Designing an antibody Fv against an archaeal ubiquitin-like protein

The target is a ubiquitin-like domain-containing protein from Archaea: MGSEFNITVIVSSSSKEVTLAVTDSNSVNSIMETLVETLHLSQKYVLTDDSNRILSGSLTCSDCGFHEGSKLLLIPDPTGGFYS

The starting Fv, with heavy (H:) and light (L:) chains each numbered sequentially, is: VH: EVQLQESGPSLVKPSQTLSLTCSVTGDSISTGYWSWIRKFPGNKLEYMGYIFSDGRTNYHPSLKSRISITRDTSKNQHYLQLSSVTTEDTATYYCANELLAYWGEGTLVTVSA VL: DIVLTQSPATLSVTPGDSVSLSCRASQSVEHSLHWYQQKSHESPRLLIKYASIRDSGIPSRFSGSGSGTDFTLSINSVETEDFGMYFCQQLQNGRSTFGGGTKLEIK

In silico complex, binder last:
Amino acid sequence: MGSEFNITVIVSSSSKEVTLAVTDSNSVNSIMETLVETLHLSQKYVLTDDSNRILSGSLTCSDCGFHEGSKLLLIPDPTGGFYS
Amino acid sequence: EVQLQESGPSLVKPSQTLSLTCSVTGDSISTGYWSWIRKFPGNKLEYMGYIFSDGRTNYHPSLKSRISITRDTSKNQHYLQLSSVTTEDTATYYCANELLAYWGEGTLVTVSA
Amino acid sequence: DIVLTQSPATLSVTPGDSVSLSCRASQSVEHSLHWYQQKSHESPRLLIKYASIRDSGIPSRFSGSGSGTDFTLSINSVETEDFGMYFCQQLQNGRSTFGGGTKLEIK
């Protein structure tokens, strides 16, 4: 059972930082929902790790290896609604 | 760490189809999207297109009629096919991961009669 | 397509000099502008992503600035390993273009 820890999300469009308290069981989707609401995002964004991987919404913080002080980058979805 | 390696023939005749393989280690191609880029003589880079994890593709409009990017997730490989090549398709071809953070070594393909 | 124009085409410097490389977009790309280094016989290496964010492991002497249409890559105190080609790149909605490159060479 993980206690809460802080992660930092860097917003690519502004370089602003947002600090969120999360637990190991929180999903990337739940983090994204919080960010959409907090930042009033209107376009689609995705969350990336330090290795430039786009994180699947179903992964948990534990799955991603997040810990106190982990830094993430919020970027516009590079596929931007393109469908083939 | 993600590693990418291009393979395929280095010489292709005009009007034929150029076919290349990108082999990926250190990550699964079942997530994200995977790209092809080429570098022409004279250092001009062109983004050719990508294949997304669900199989959807997106291609540069000038190539759309000739390009096909496909994958085999069981082999962790993705493929480039470019049909009806001309000498103007001579370039070094690279594959790259979804944010272009990791690139393969590149393979020179010469189109010559 | 969005055209990225890099200047100068060639920049000749002595190690220790500080330099700036320019990339101008034909229309706004907001912050979706990225910088790559390519040395002879090597693959491109990502330096700066989203205009100003250094990729992991990139030395602090590299920095990026700008938004919209005008972007700058700065190298503070050029080292001998820094000589090579530098490209800017934009990627929006699955479409990408690259600038023509700036060659950084020893004077």

All structures and binding changes here are computational predictions, not measurements.

H:Y102, in CDR-H3, only grazes S51 of the target. Does H:Y102N damage predicted binding relative to the parent, meaning the best design so far? It doesn't; binding is stable, and the parent stays. The asparagine makes no lasting contact, which suggests that the tyrosine contributes little in this design.

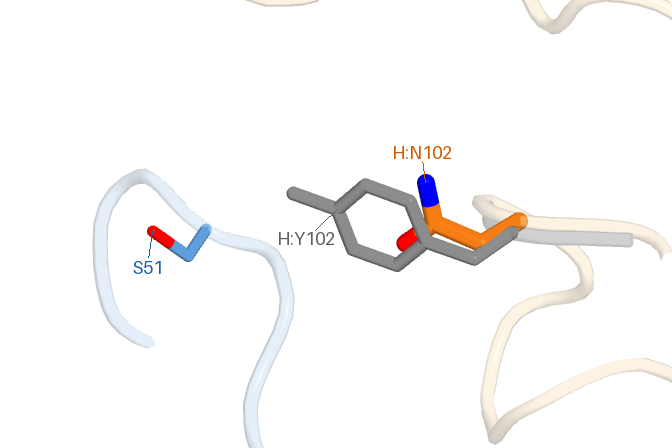
H:Y102N beside target S51, with the old side chain gray, the new one orange and target residues blue. In every panel, a dashed line is a polar contact in that particular model; the text goes by what most predictions agree on, which may be fewer bonds.

L:S56, in CDR-L2, brushes target D50. True or false: L:S56N is expected to favor binding. False; binding is essentially unaffected, so the serine remains. Asparagine is just as loosely associated with D50, and one small polar group seems as good as another at this edge.

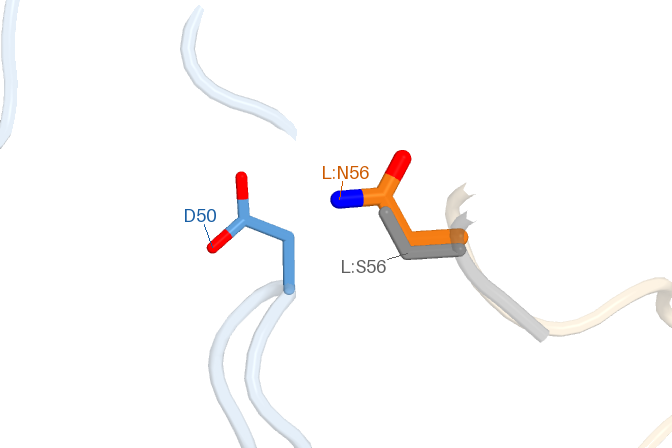
L:S56N near target D50.

H:E98, in CDR-H3, lies against target I54 and hydrogen-bonds to its backbone. After H:E98Q, does the modelled binder attach better? Yes, it does, and this candidate becomes the parent. Glutamine still rests on I54, also reaches target R53, and hydrogen-bonds to the backbone of target N52 instead. A neutral amide can donate as well as accept hydrogen bonds and is cheaper to bury than a carboxylate, which may suit this loop.

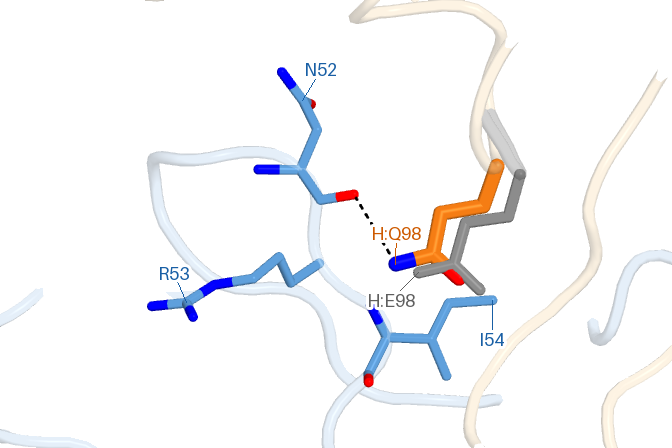
H:E98Q with target N52, R53 and I54.

In CDR-L2, L:Y50 covers target S12, L73 and I75, L:I53 meets L73, and L:S56 skims D50. In CDR-L3, L:G94 forms a backbone-to-backbone hydrogen bond with target P78. Would ordering L:Y50L/L:I53V/L:S56N/L:G94H give a better predicted binder? No, a far worse one, and the parent is kept. The complex can no longer be modelled reliably. Smaller side chains may leave the hydrophobic strand surface poorly covered, or histidine may not fit where glycine did. Only L:S56N has been tested alone, harmlessly, so the blame cannot be pinned down.

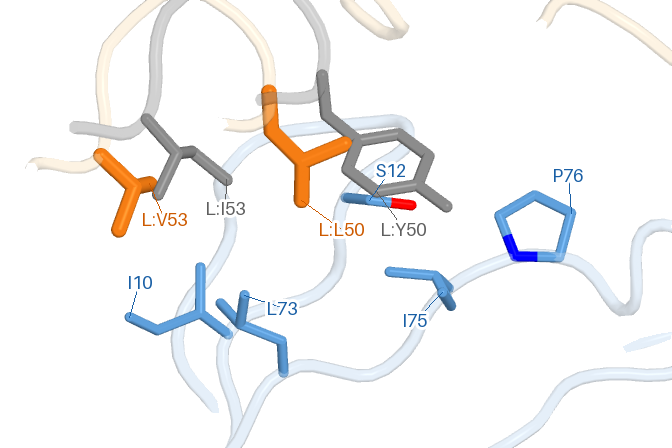
L:Y50L/L:I53V with target I10, S12, L73, I75 and P76.

H:Y33, in CDR-H1, sits against target P78. Would H:Y33L be preferred over the parent for engaging the target? No; neither is predicted to bind better, and tyrosine stays. Leucine keeps the P78 contact, so a nonpolar surface seems sufficient to meet the proline ring.

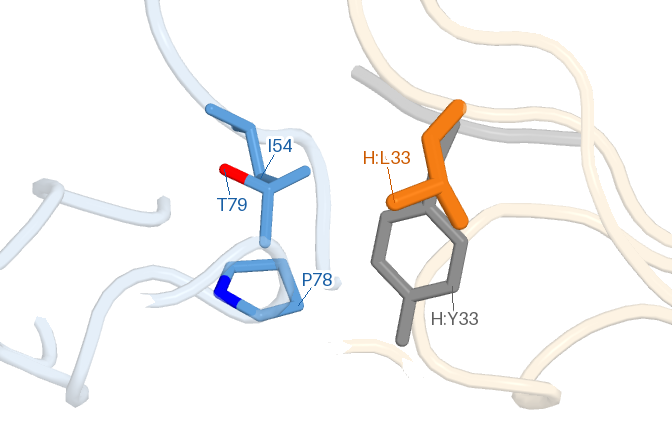
H:Y33L with target I54, P78 and T79.

H:Y50, in CDR-H2, leans on target T79. Assess whether H:Y50F damages computed binding. It doesn't; binding holds steady, and the parent is unchanged. Phenylalanine meets T79 too, implying that this contact does not need the hydroxyl.

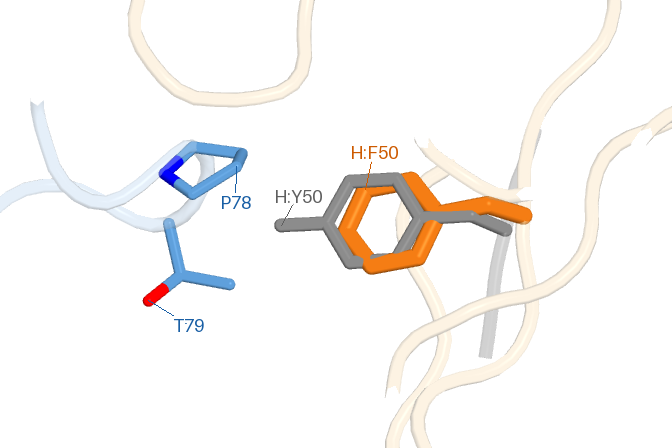
H:Y50F with target P78 and T79.

H:T31 in CDR-H1, H:R56 in CDR-H2 and L:S52 in CDR-L2 make only glancing contact with target I54, T79 and S15 respectively, while L:I53 rests on L73. True or false: H:T31V/H:R56Y/L:S52T/L:I53V should favor binding in the model. False; it strongly disfavors binding and is discarded. No trustworthy bound arrangement emerges. L:I53V is shared with the earlier failure and could weaken packing on L73, but the other replacements remain suspects.

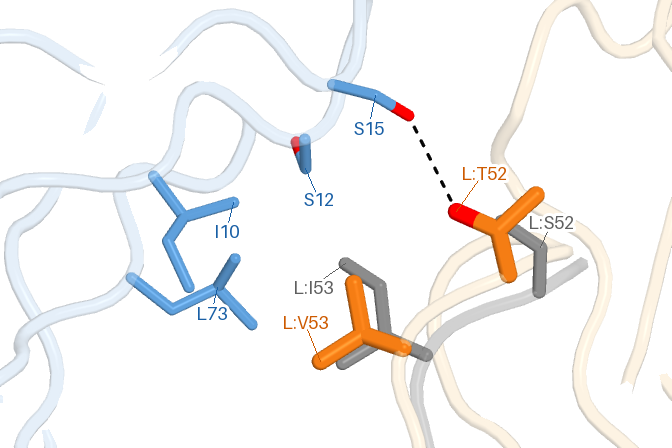
L:I53V/L:S52T with target I10, S12, S15 and L73.

L:L91, in CDR-L3, only just reaches target P78. Is the binder predicted to attach better after L:L91M? No, about as before, so leucine is retained. Methionine's contact is equally faint; its flexible chain apparently fills no more useful space.

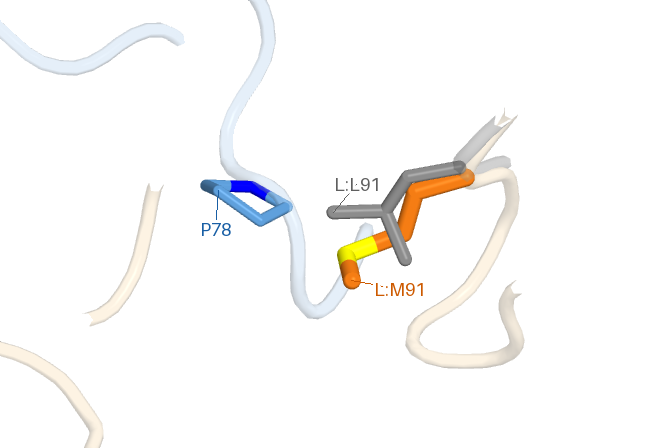
L:L91M beside target P78.

In CDR-H3, H:Q98 engages the target's N52 to I54 stretch, H:A101 touches N52, and H:Y102 grazes S51. In CDR-L1, L:H31 lies on target S13 and hydrogen-bonds to its backbone. Would ordering H:Q98Y/H:A101L/H:Y102L/L:H31W yield a better binder? No, the prediction is a much worse one, and the parent stands.

H:Y98 now contacts P78 in place of the N52 loop. H:L101 still touches N52, H:L102 has no stable partner, and L:W31 stays on S13 without the hydrogen bond. Elsewhere, H:Y33 gains a hydrogen bond to target D77 and packs against T79, which H:F52 loses. Giving up hydrogen bonds to the target backbone for bulk is a plausible cause, though no replacement is isolated.

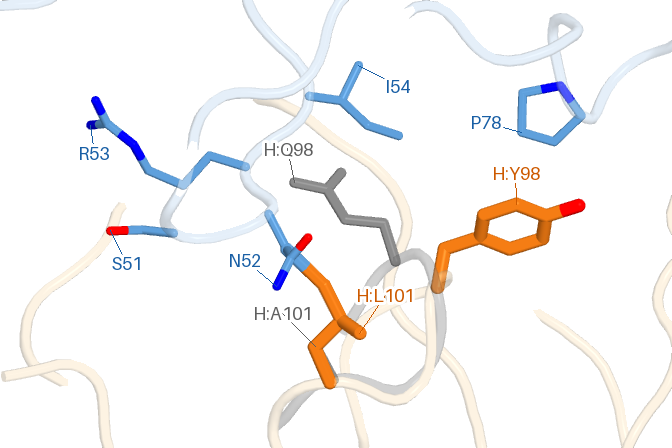
H:Q98Y/H:A101L with target S51, N52, R53, I54 and P78.

L:K49, a framework residue, hydrogen-bonds to target N52 and lies along L73. Would L:K49I be preferred for engaging the target? No, the parent is predicted to bind far better and is kept. This replacement alone leaves the model without a dependable complex. Lysine probably serves both neighbors, offering a long hydrocarbon stem to the leucine and a polar tip to the asparagine. Isoleucine is shorter, branched and unable to make that bond.

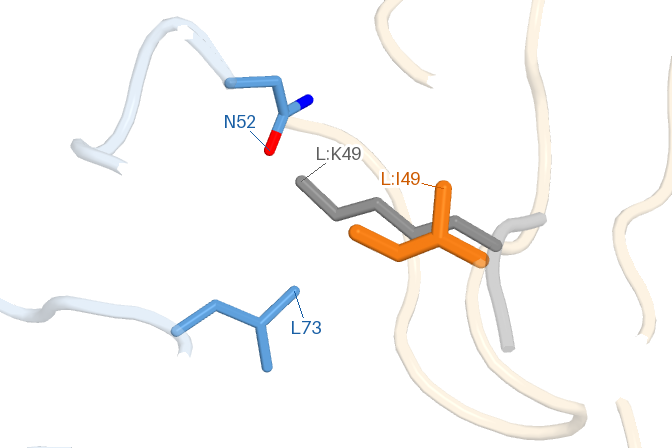
L:K49I with target N52 and L73.

H:D27 in CDR-H1 brushes target R53, H:R56 brushes T79, and L:N93 in CDR-L3 lightly touches P78 and G80; L:I53 sits on L73. Does H:D27Y/H:R56Y/L:I53Y/L:N93T damage predicted binding? It does; binding suffers severely, and the candidate is dropped. Its placement on the target is too uncertain for contacts to explain why. H:R56Y has now appeared in two failures, which raises suspicion without proof, and L:I53Y cannot be judged apart from its companions.

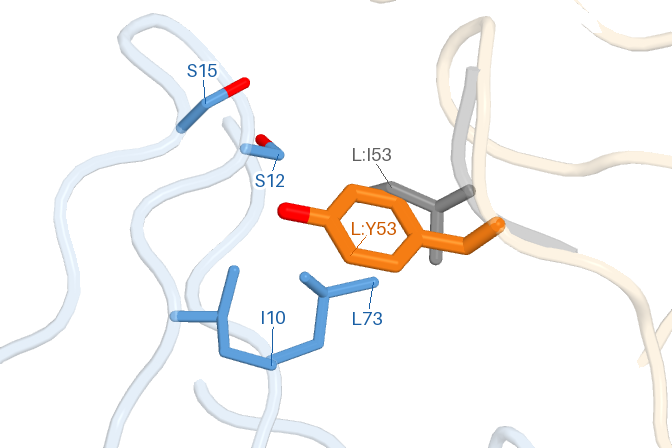
L:I53Y with target I10, S12, S15 and L73.

H:F52, in CDR-H2, rests against target T79. True or false: H:F52Y is expected to favor binding. False; binding hardly changes, and the parent carries on. The ring still meets T79, and the added hydroxyl finds no evident partner on the target.

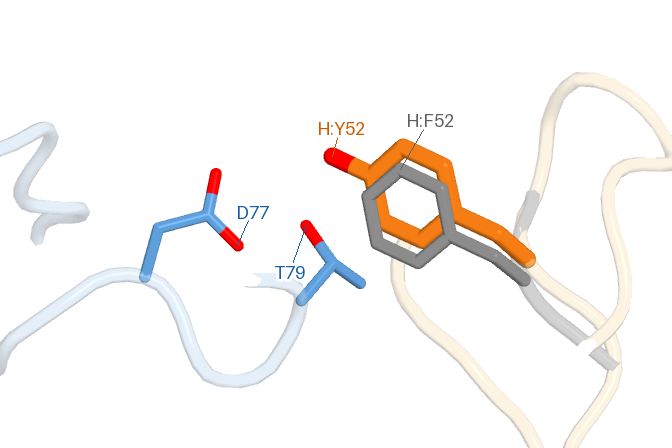
H:F52Y with target D77 and T79.

L:D55, in CDR-L2, hydrogen-bonds to target N52. After L:D55P, does the modelled binder attach better? No, it attaches less well, so aspartate stays. Proline scarcely touches N52, and closer packing of L:L91 on P78 does not compensate. The lost hydrogen bond is the likely cost, although proline may also constrain the loop.

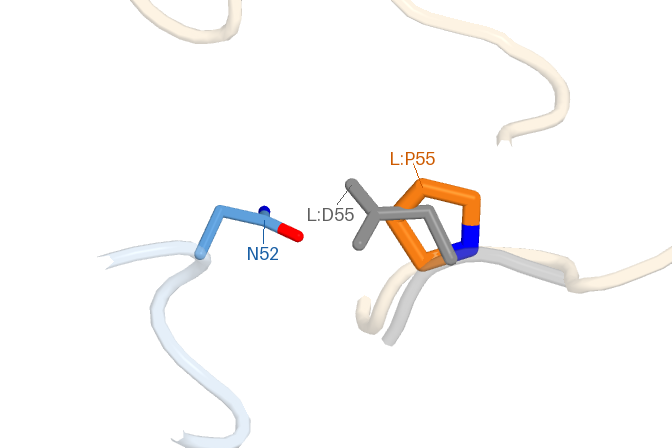
L:D55P beside target N52.

H:Y33 still sits against target P78. Would ordering H:Y33F give a better predicted binder? Yes, a better one, which becomes the parent. Phenylalanine touches target I54 as well as P78. In the light chain, L:L91 settles onto P78 and L:N93 gains a backbone-to-backbone hydrogen bond with it. Since leucine merely matched tyrosine here, the benefit probably comes from keeping a broad ring while shedding its polar tip.

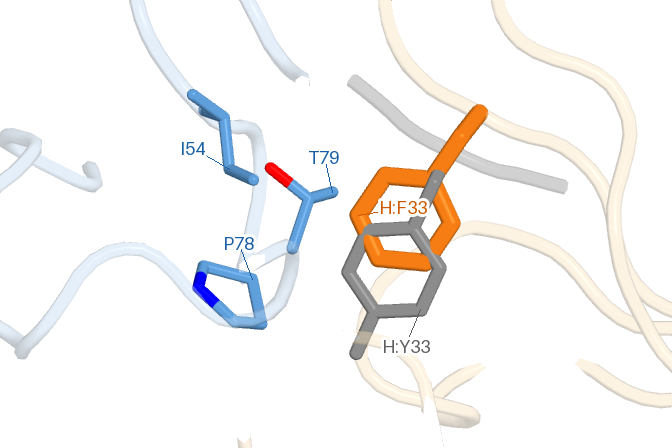
H:Y33F with target I54, P78 and T79.

In this parent, H:F52 has no persistent target contact. L:H31 touches target S13 and hydrogen-bonds to its backbone, L:I53 meets L73, and L:L91 meets P78. Would H:F52H/L:H31T/L:I53F/L:L91F be preferred for engaging the target? Yes, it is predicted to bind better, and all four replacements pass into the new parent.

L:F53 spreads over target I10, S12 and S15 while keeping L73. L:T31 stays on S13 and hydrogen-bonds to the backbone of S12 instead. L:F91 lies on P78, H:H52 skims T79, and H:L99 picks up I54. Wider coverage by L:F53 is an appealing explanation, but the credit belongs to the set. The similar L:I53Y appeared in a failed candidate, so a ring here is no guarantee.

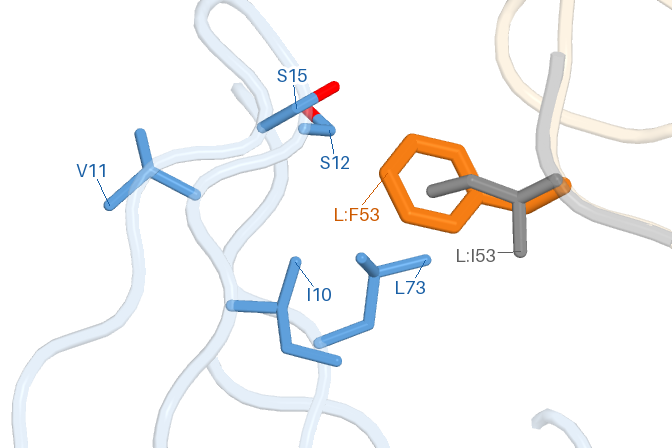
L:I53F with target I10, V11, S12, S15 and L73.

H:L99, in CDR-H3, nestles among target N52, I54 and I75, and L:K49 bridges N52 and L73. H:H52 skims T79, while L:S56 has no regular partner. Assess whether H:H52N/H:L99Q/L:K49N/L:S56R damages computed binding. It does; binding suffers greatly, and the parent is retained.

H:Q99 keeps I75 and hydrogen-bonds to the N52 backbone but loses I54. L:N49 bonds to N52 but loses L73. H:N52 and L:R56 make only faint contacts, the former with T79 and the latter with D50 and S51. Polar groups probably cannot make up for the lost hydrophobic packing. Together with L:K49I, this suggests that L:49 needs both reach and polarity, although this candidate does not isolate it.

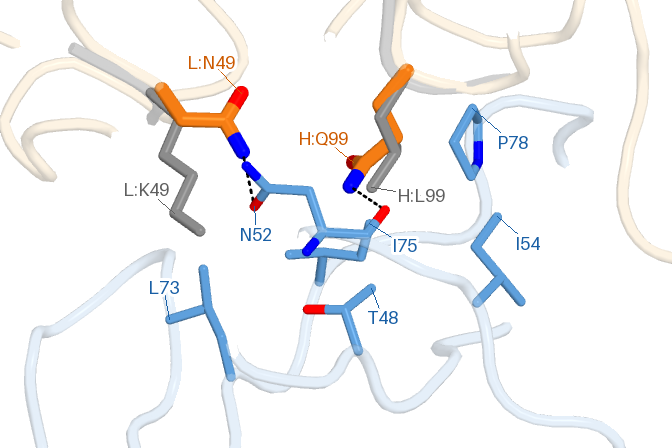
H:L99Q/L:K49N with target T48, N52, I54, L73, I75 and P78.

The best design overall carries H:Y33F/H:F52H/H:E98Q/L:H31T/L:I53F/L:L91F. Its interface is modelled with confidence, and it is predicted to bind far better than the starting Fv.

Its sequence is: VH: EVQLQESGPSLVKPSQTLSLTCSVTGDSISTGFWSWIRKFPGNKLEYMGYIHSDGRTNYHPSLKSRISITRDTSKNQHYLQLSSVTTEDTATYYCANQLLAYWGEGTLVTVSA VL: DIVLTQSPATLSVTPGDSVSLSCRASQSVETSLHWYQQKSHESPRLLIKYASFRDSGIPSRFSGSGSGTDFTLSINSVETEDFGMYFCQQFQNGRSTFGGGTKLEIK

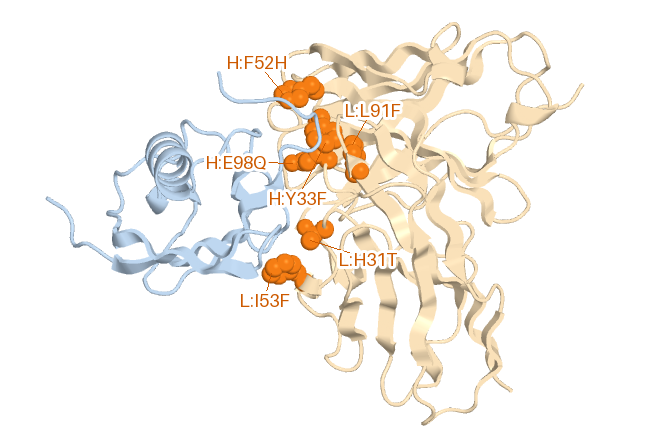
The whole final complex, with the target pale blue, the binder pale orange and side chains that differ from the start as orange spheres.

For this target, the predictions favor hydrogen-bonding partners for N52 surrounded by hydrophobic packing. L:K49 and L:D55 supply those bonds, and replacing either alone with a nonpolar residue lowers predicted binding. Beside them, H:L99 covers target N52, I54 and I75, with the small H:A101 also against N52. At H:98, neutral glutamine is favored over glutamate. It rests on I54 in the final model, where its earlier bond to N52 is no longer seen, so that bond may not be the source of its advantage.

The favored design lays the rings of L:Y50 and L:F53 across target I10, S12, S15, L73 and I75, and the small polar L:T31 bonds to the S12 backbone. Around target P78 and T79 it uses nonpolar rings, with the clearest evidence for H:F33 and support for L:F91 only in combination. The backbones of L:N93 and L:G94 hydrogen-bond to P78.

The tested single replacements at H:50, H:52, H:102 and L:56 make little predicted difference, though H:Y102 does bond to the backbone of target S51 in the final model. The predictions argue most firmly against removing the polar partners of N52. More tentatively, because the evidence comes from combinations, they disfavor shrinking L:50 or L:53, making H:99 polar, placing tyrosine at H:56, and putting bulky rings at H:98, L:31 or L:94.